Designing a minibinder against anti-sigma F factor

The starting design is an 87-residue minibinder that lays its second and third helices against its target, anti-sigma F factor from the Terrabacteria group.

Target sequence: MENEIKMTFLSKKCNIAVIRNMLGAMLVDNNPTITFINEVKTIVSEAVTNAIVHGYENMDDKYIDLNIKVDSSCISIDIIDCGIGIDDVEKAKEALFSTKSDEERSGLGFTIMEMFSDKMDVISKPNEGTHLHIEKKW

Starting binder sequence: SDEDEKIVAEIVKKFYEPYKPKVKKDGNNKKNKVKEIKKFVKDLYRKIVKVFAKKSKNPEEALRRIDALWDRVKRAIELIIRALLRR

The predicted pose of the binder on its target:
């Protein structure tokens, strides 16, 4: 089944629960396994948390764009913030496992998103925000 | 709930304790160690999901229970990763 939802919402943490519930309703007709839908919900939770906590530094008056596309082969998820961005994307993605430093803000969120997705692209520059593109095959 | 937290703790103990001795202390191949740890953590997470799916009356109840526990599960995963990397 094909579908697409585009939304813009405030960087308030309470919106994470709203989005998780929306995902449950959006995907029901695809008959996902409990594992699959829980992994999608987890990916989106971590991505939105990244935008709020790291992108916007816990400010709750900024906007996040979330686009979810569903087709017969995969789910595509795009999360966009206009926050502080990421200085070194590759270093941030591996921060939890780095042997040189463990002072980076937690890389656990990126590790979780990577573990549960088939593709994760991070496009970011300092002070230009962050765009996460994530794909998960059925 | 306190019961659901106990279920998660038992699953983590049951699966982590036997795995911990099997992680090789081979300082020469960190990338393989990281890959193995990631695989274990992913498998552990999926086992937690399956247990709640089996113990719940329907998929919606299972998902709600896991949602309520996510912060606890995420912290357990982080602690496991850091402990295994120190070896």
């Amino acid at each position: 089944m094909e579908n697409e939802i585009k939304m813009t919402f405030l960087s308030k943490k309470c919106n994470i629960a709203v989005i998780r519930n929306m995902l449950g309703a959006m995907l029901v007709d695809n008959n996902p396994t409990i594992t699959f839908i829980n992994e999608v919900k987890t990916i989106v939770s971590e991505a939105v948390t990244n935008a709020i906590v790291h992108g916007y530094e816990n400010m709750d008056d900024k906007y996040i764009d979330l686009n979810i596309k569903v087709d017969s082969s995969c789910i595509s998820i795009d999360i966009i913030d206009c926050g502080i961005g990421i200085d070194d994307v590759e270093k941030a993605k591996e921060a939890l496992f780095s042997t040189k430093s463990d002072e980076e803000r937690s890389g656990l969120g990126f590790t979780i998103m990577e573990m549960f997705s088939d593709k994760m692209d991070v496009i970011s520059k300092p002070n230009e925000g962050t765009h996460l593109h994530i794909e998960k095959k059925w | 709930s306190d019961e659901d937290e106990k279920i998660v703790a038992e699953i983590v103990k049951k699966f982590y304790e036997p795995y911990k001795p099997k992680v090789k202390k081979d300082g020469n191949n960190k990338k393989n160690k990281v890959k193995e740890i990631k695989k274990f953590v992913k498998d552990l997470y999926r086992k937690i999901v399956k247990v709640f799916a089996k113990k719940s009356k329907n998929p919606e109840e299972a998902l709600r229970r896991i949602d309520a526990l996510w912060d606890r599960v995420k912290r357990a995963i982080e602690l496991i990763i850091r402990a295994l990397l120190r070896r």

On binder helix 2, Val41 and Tyr45 cover the target's Met115 and Phe116, while Val49 meets its Ile34 and Thr35. On helix 3, Leu63 rests against target Ile34 and Ile37, Asp67 forms salt bridges with target Arg20 and Lys41, and Lys74 pairs with target Glu46.

No experiments stand behind these structures or outcomes; all are predictions. Each trial makes one or more swaps in the template, the best binder so far, and is judged against it.

Q: Should R46E/K74Y go into the affinity-maturation round?

A: No; it is predicted to undermine binding badly. The binder's Arg46 and Lys74 form salt bridges with target Glu39 and Glu46, and both bridges disappear, although Tyr74 hydrogen-bonds to Glu46. Removing positive charge opposite these acids probably hurts, but the two swaps' effects cannot be separated.

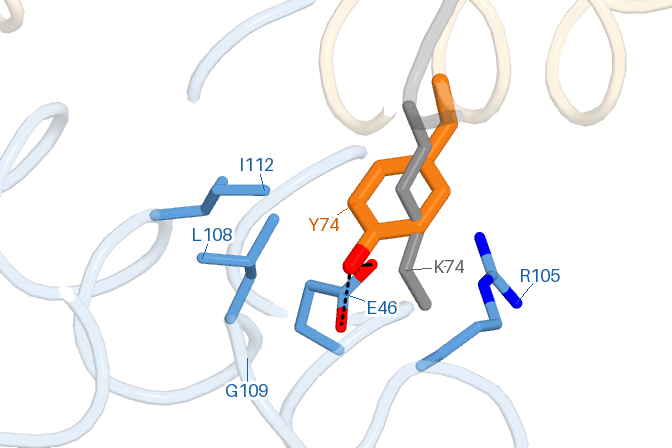
K74Y is shown with the old side chain gray, the new one orange, and target residues including Glu46, Arg105 and Ile112 blue. These views use one predicted model apiece and draw its polar contacts as dashes; the text follows the consensus of the predictions, so the two can differ.

Q: Does W70S/A76L tend to improve or spoil binding?

A: It is predicted to improve it, and the pair enters the template. Binder Trp70 touches target Thr42 and Ile112 and hydrogen-bonds to Glu46, whereas Ser70 only grazes target Arg20. Position 76 makes no lasting contact either way. Binder Lys42 gains contact with target Phe116, and Tyr45 a hydrogen bond to the backbone of target Asn38. Shedding the bulky ring may let the helices settle, though neither swap is tested alone.

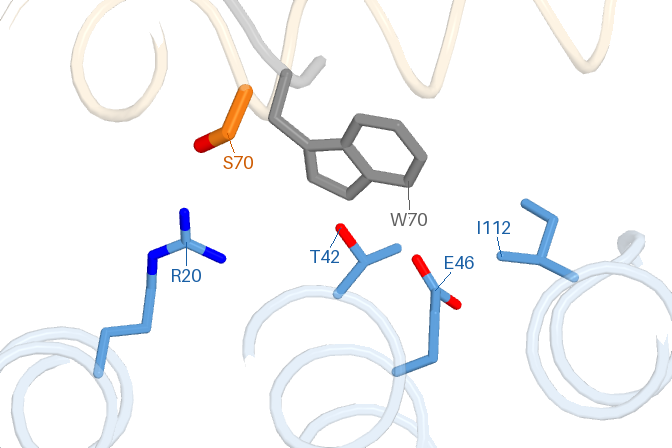
W70S is shown with target Arg20, Thr42, Glu46 and Ile112.

Q: Could P59V/E78D give the binder a tighter hold on the target?

A: No, the modelled hold stays similar, and the template stands. Valine meets target Ile34 as proline does. The shorter Asp78 keeps target Leu108 but leaves Ile112 and the like charge of Glu46, so a small loss and gain may cancel.

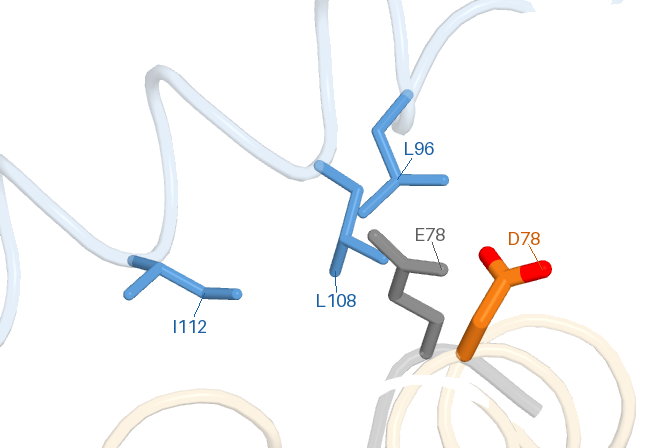
E78D is shown with target Leu96, Leu108 and Ile112.

Q: Should D67T/K74N be carried forward?

A: No; predicted binding falls sharply. Thr67 hydrogen-bonds to target Lys41 but cannot replace aspartate's salt bridges to it and Arg20. Asn74 scarcely reaches target Glu46, lysine's former partner. Short neutral side chains seem a poor match for these charged sites.

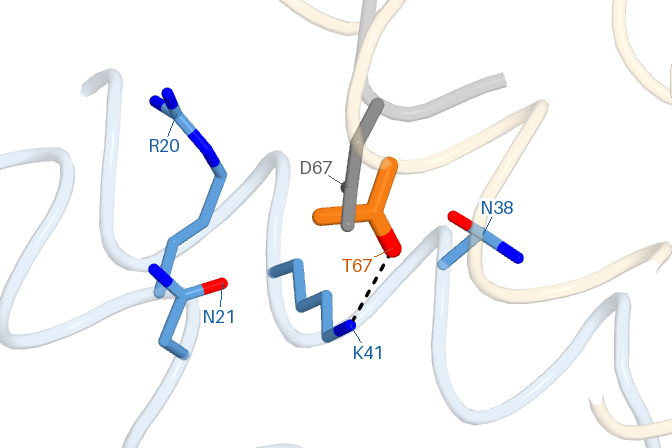
D67T is shown with target Arg20, Asn21, Asn38 and Lys41.

Q: Would you expect R82Y to improve or spoil binding?

A: It is predicted to do neither, so Arg82 stays. Tyrosine keeps arginine's contact with target Leu108 and adds Arg105, while binder Arg86 gains a salt bridge to target Asp102. Extra contacts do not always make a better design.

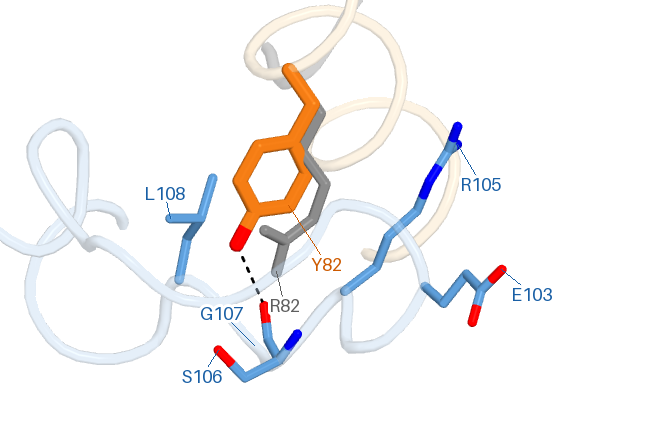
R82Y is shown with target Glu103, Arg105 and Leu108.

Q: Could K31R tighten the binder's hold?

A: No, the computed hold is much the same, and the swap is left out. Lys31 has no stable partner, whereas Arg31 pairs with target Glu94 and leans on Phe97. The contacts do not explain why this brings no benefit.

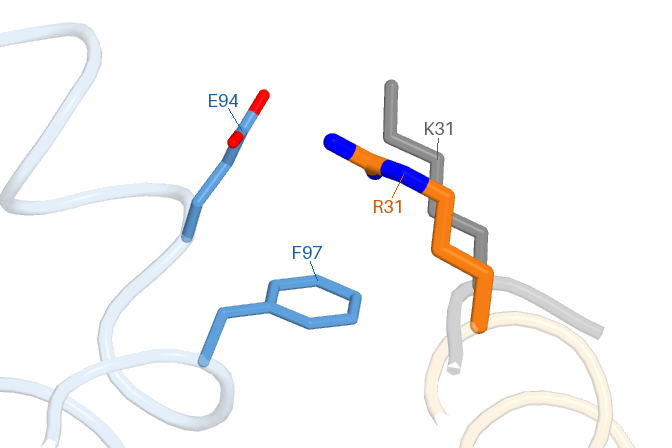
K31R is shown with target Glu94 and Phe97.

Q: Should I66Y go into the template?

A: No; it is expected to undermine binding. Both side chains meet target Asn38, but farther along the helix binder Glu78 and Arg82 lose contacts while Ile81 gains one. The larger ring may shift how helix 3 sits.

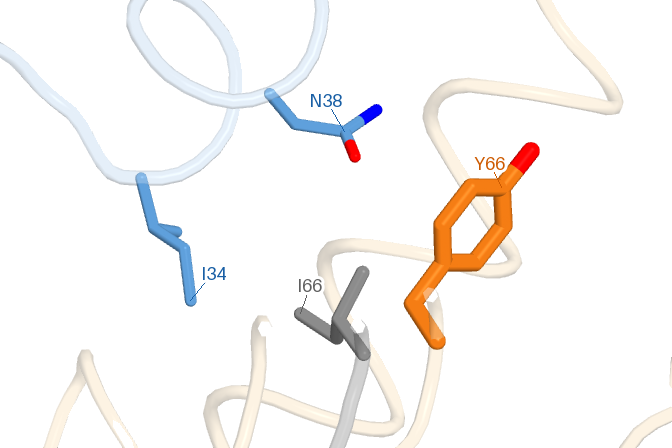
I66Y is shown with target Ile34 and Asn38.

Q: Does K38E tend to help or harm binding?

A: It harms predicted binding. In the template, Lys38 lies across target Thr111 and Met115 and forms a salt bridge with Glu114. Glutamate keeps only the Met115 contact. It covers less of the patch and is probably repelled by the target's acid.

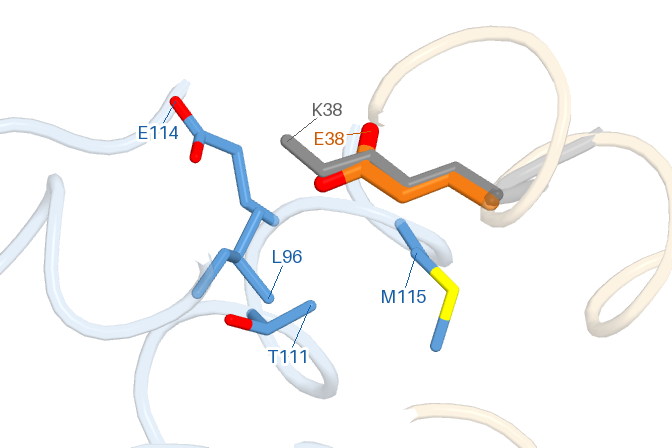
K38E is shown with target Thr111, Glu114 and Met115.

Q: Could I66K/R82Y give a firmer grip on the target?

A: No, the modelled grip is far looser. Lys66 gives up isoleucine's contact with target Asn38 and brings a positive charge near target Arg20, while position 82 still touches target Leu108. Since R82Y alone changes little, I66K is the likely cause, plausibly through repulsion and lost packing.

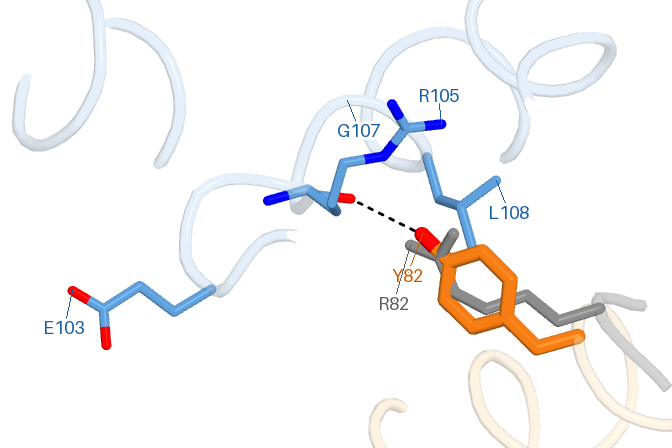
R82Y is shown with target Glu103, Arg105, Gly107 and Leu108.

Q: Should K74R go into the affinity-maturation round?

A: Yes; it is predicted to boost binding, and it joins the template. Arginine preserves lysine's salt bridge to target Glu46 and also lies against Ile112. Its longer side chain and flat charged tip seem to serve the acid and the neighbouring hydrophobic surface together. Binder Glu78 also no longer sits close to target Glu46, which may ease repulsion.

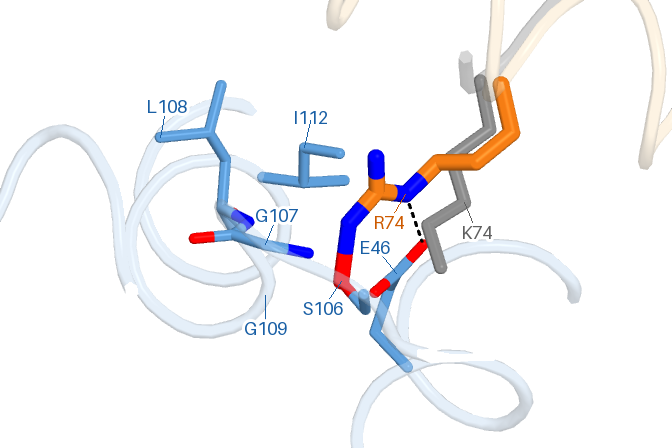
K74R is shown with target Glu46, Leu108 and Ile112.

Q: Is K38I/I81V likely to improve or spoil binding?

A: It improves computed binding, and both swaps enter the template. Ile38 loses the salt bridge to target Glu114 but still covers Thr111 and Met115, a surface that suits a hydrophobic side chain. Val81 meets target Leu96, where Ile81 meets Leu108. Either swap could supply the gain, but the bridge appears dispensable.

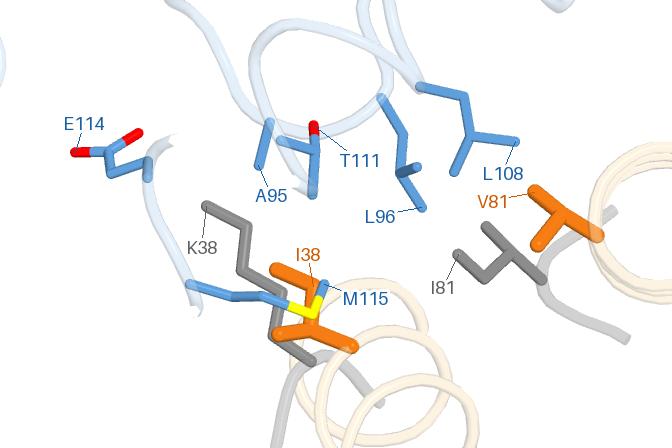
K38I/I81V is shown with target Leu96, Leu108, Thr111, Glu114 and Met115.

Q: Could R72L/R82A give the binder a tighter hold?

A: No, the predicted hold stays similar, and the template is unchanged. Position 72 has no lasting target contact before or after. Ala82 drops the contact that Arg82 now makes with target Glu104, which suggests that it contributes little.

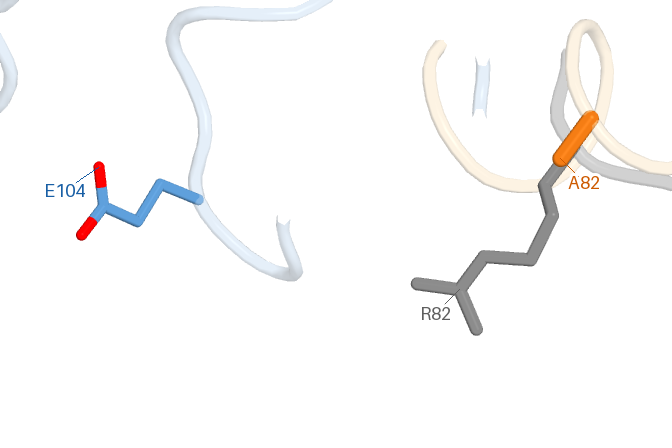
R82A is shown with target Glu104.

Q: Should D67E be carried forward?

A: No; it weakens modelled binding. Like aspartate, glutamate bridges to target Arg20 and Lys41, but its side chain rests against Arg20 instead of Lys41. Binder Tyr45 and Val49 also lose touch with target Thr42 and Asn38. With the charge unchanged, the extra length probably disturbs the fit.

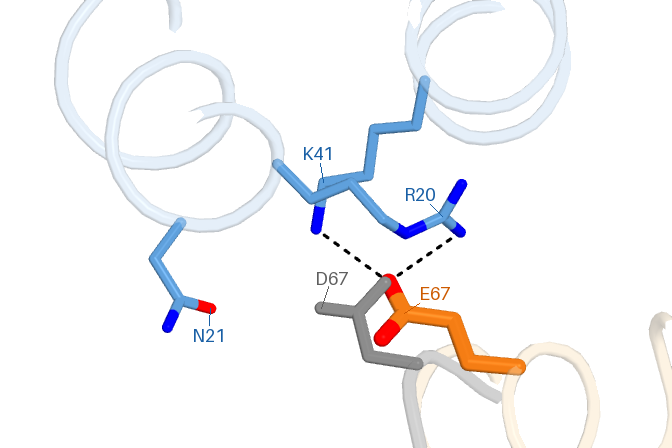
D67E is shown with target Arg20, Asn21 and Lys41.

Q: Does D67A/I77W tend to improve or spoil binding?

A: It is predicted to spoil it severely. Ala67 forfeits the salt bridges to target Arg20 and Lys41. Where Ile77 only brushes target Leu108, Trp77 reaches Ile112, Met115 and Phe116, though binder Val41 loses its own contact with Met115. Lost charge pairing, crowding by the ring, or both may be responsible.

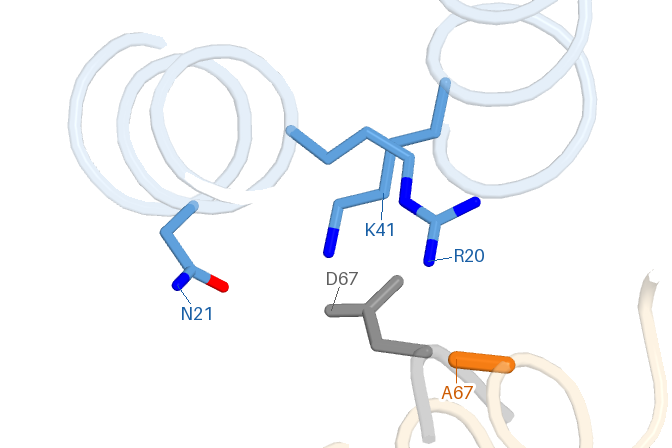
D67A is shown with target Arg20, Asn21 and Lys41.

Q: Could I37E/L63G strengthen the hold on the target?

A: No, the expected hold is much looser. Binder Ile37 touches target Leu96, whereas glutamate finds no steady partner. Gly63 has no side chain to cover target Ile34 and Ile37 as leucine does. Both swaps remove hydrophobic contact, and glycine may also destabilize the helix.

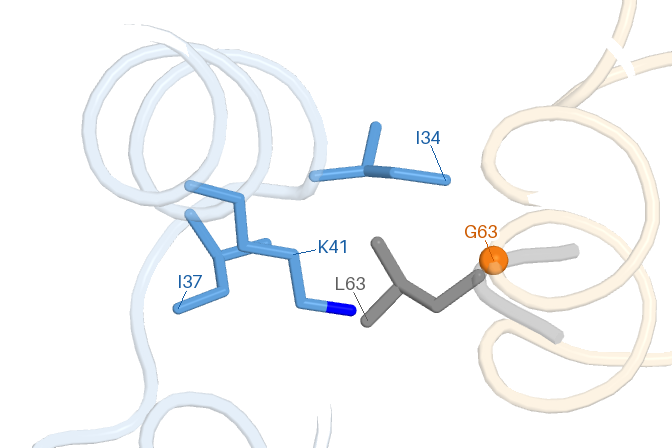
L63G is shown with target Ile34, Ile37 and Lys41.

Q: Should L63F/E78K go into the template?

A: No; predicted binding drops steeply. Phe63 keeps leucine's partners, target Ile34 and Ile37, but binder Pro59 loses contact with that patch. Glu78 now holds target Arg105 through a salt bridge and a backbone hydrogen bond, and Lys78 trades both for a bridge to target Glu46. That trade may be poor, or the ring too bulky.

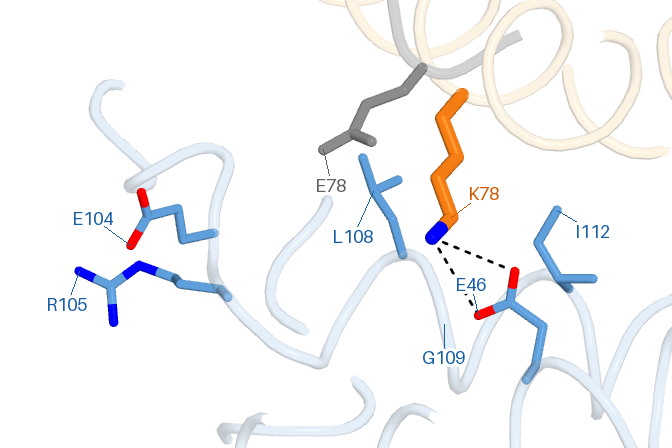
E78K is shown with target Glu46, Arg105, Leu108 and Ile112.

Q: Would R46F tend to help or harm binding?

A: It is predicted to do neither, so Arg46 stays. Phenylalanine keeps the contact with target Thr35 and loses the salt bridge to Glu39. That bridge seems optional, hinting that R46E/K74Y suffers from the change at 74 or from placing an acid at 46.

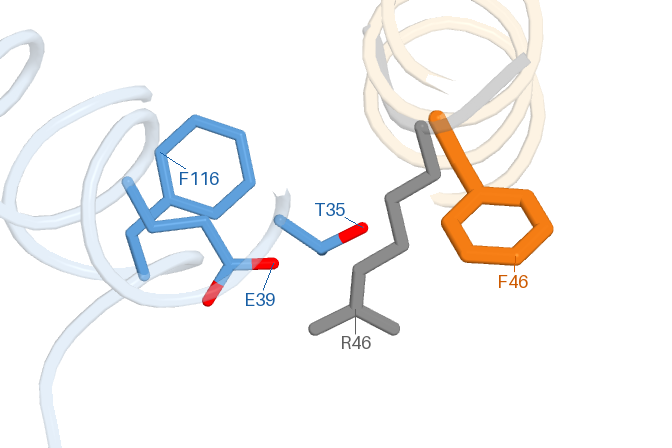
R46F is shown with target Thr35, Glu39 and Phe116.

The best design overall carries K38I/W70S/K74R/A76L/I81V. It is predicted to bind far better than the starting design, and its interface is modelled with confidence.

Final binder sequence: SDEDEKIVAEIVKKFYEPYKPKVKKDGNNKKNKVKEIIKFVKDLYRKIVKVFAKKSKNPEEALRRIDALSDRVRRLIELIVRALLRR

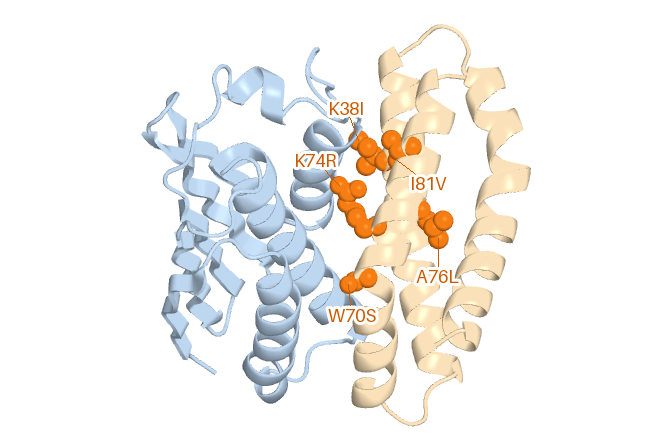
The whole final complex is shown with the target pale blue, the binder pale orange, and side chains that differ from the start as orange spheres.

The predictions favor a binder with well-matched charges along helix 3: aspartate at 67 for target Arg20 and Lys41, and arginine at 74 for target Glu46 and Ile112. Glutamate at 78 suits target Arg105, though it is never tested alone. Around these, they favor medium-sized aliphatic side chains: Leu63 on target Ile34 and Ile37, Ile66 near target Asn38, Ile38 on target Thr111 and Met115, and binder Ile37 and Val81 on target Leu96. Serine at 70 is favored together with leucine at 76. Binder Val41, Lys42 and Tyr45 cover target Met115 and Phe116, but their alternatives are untested.

The predictions argue against lengthening binder residue 67, an acid at 38, and tyrosine or lysine at 66. Paired swaps also warn against neutralizing 67 or 74 and stripping the hydrophobic side chains from 37 and 63. Positions 31, 46 and 82 tolerate some change, but the swaps tried there bring no predicted gain.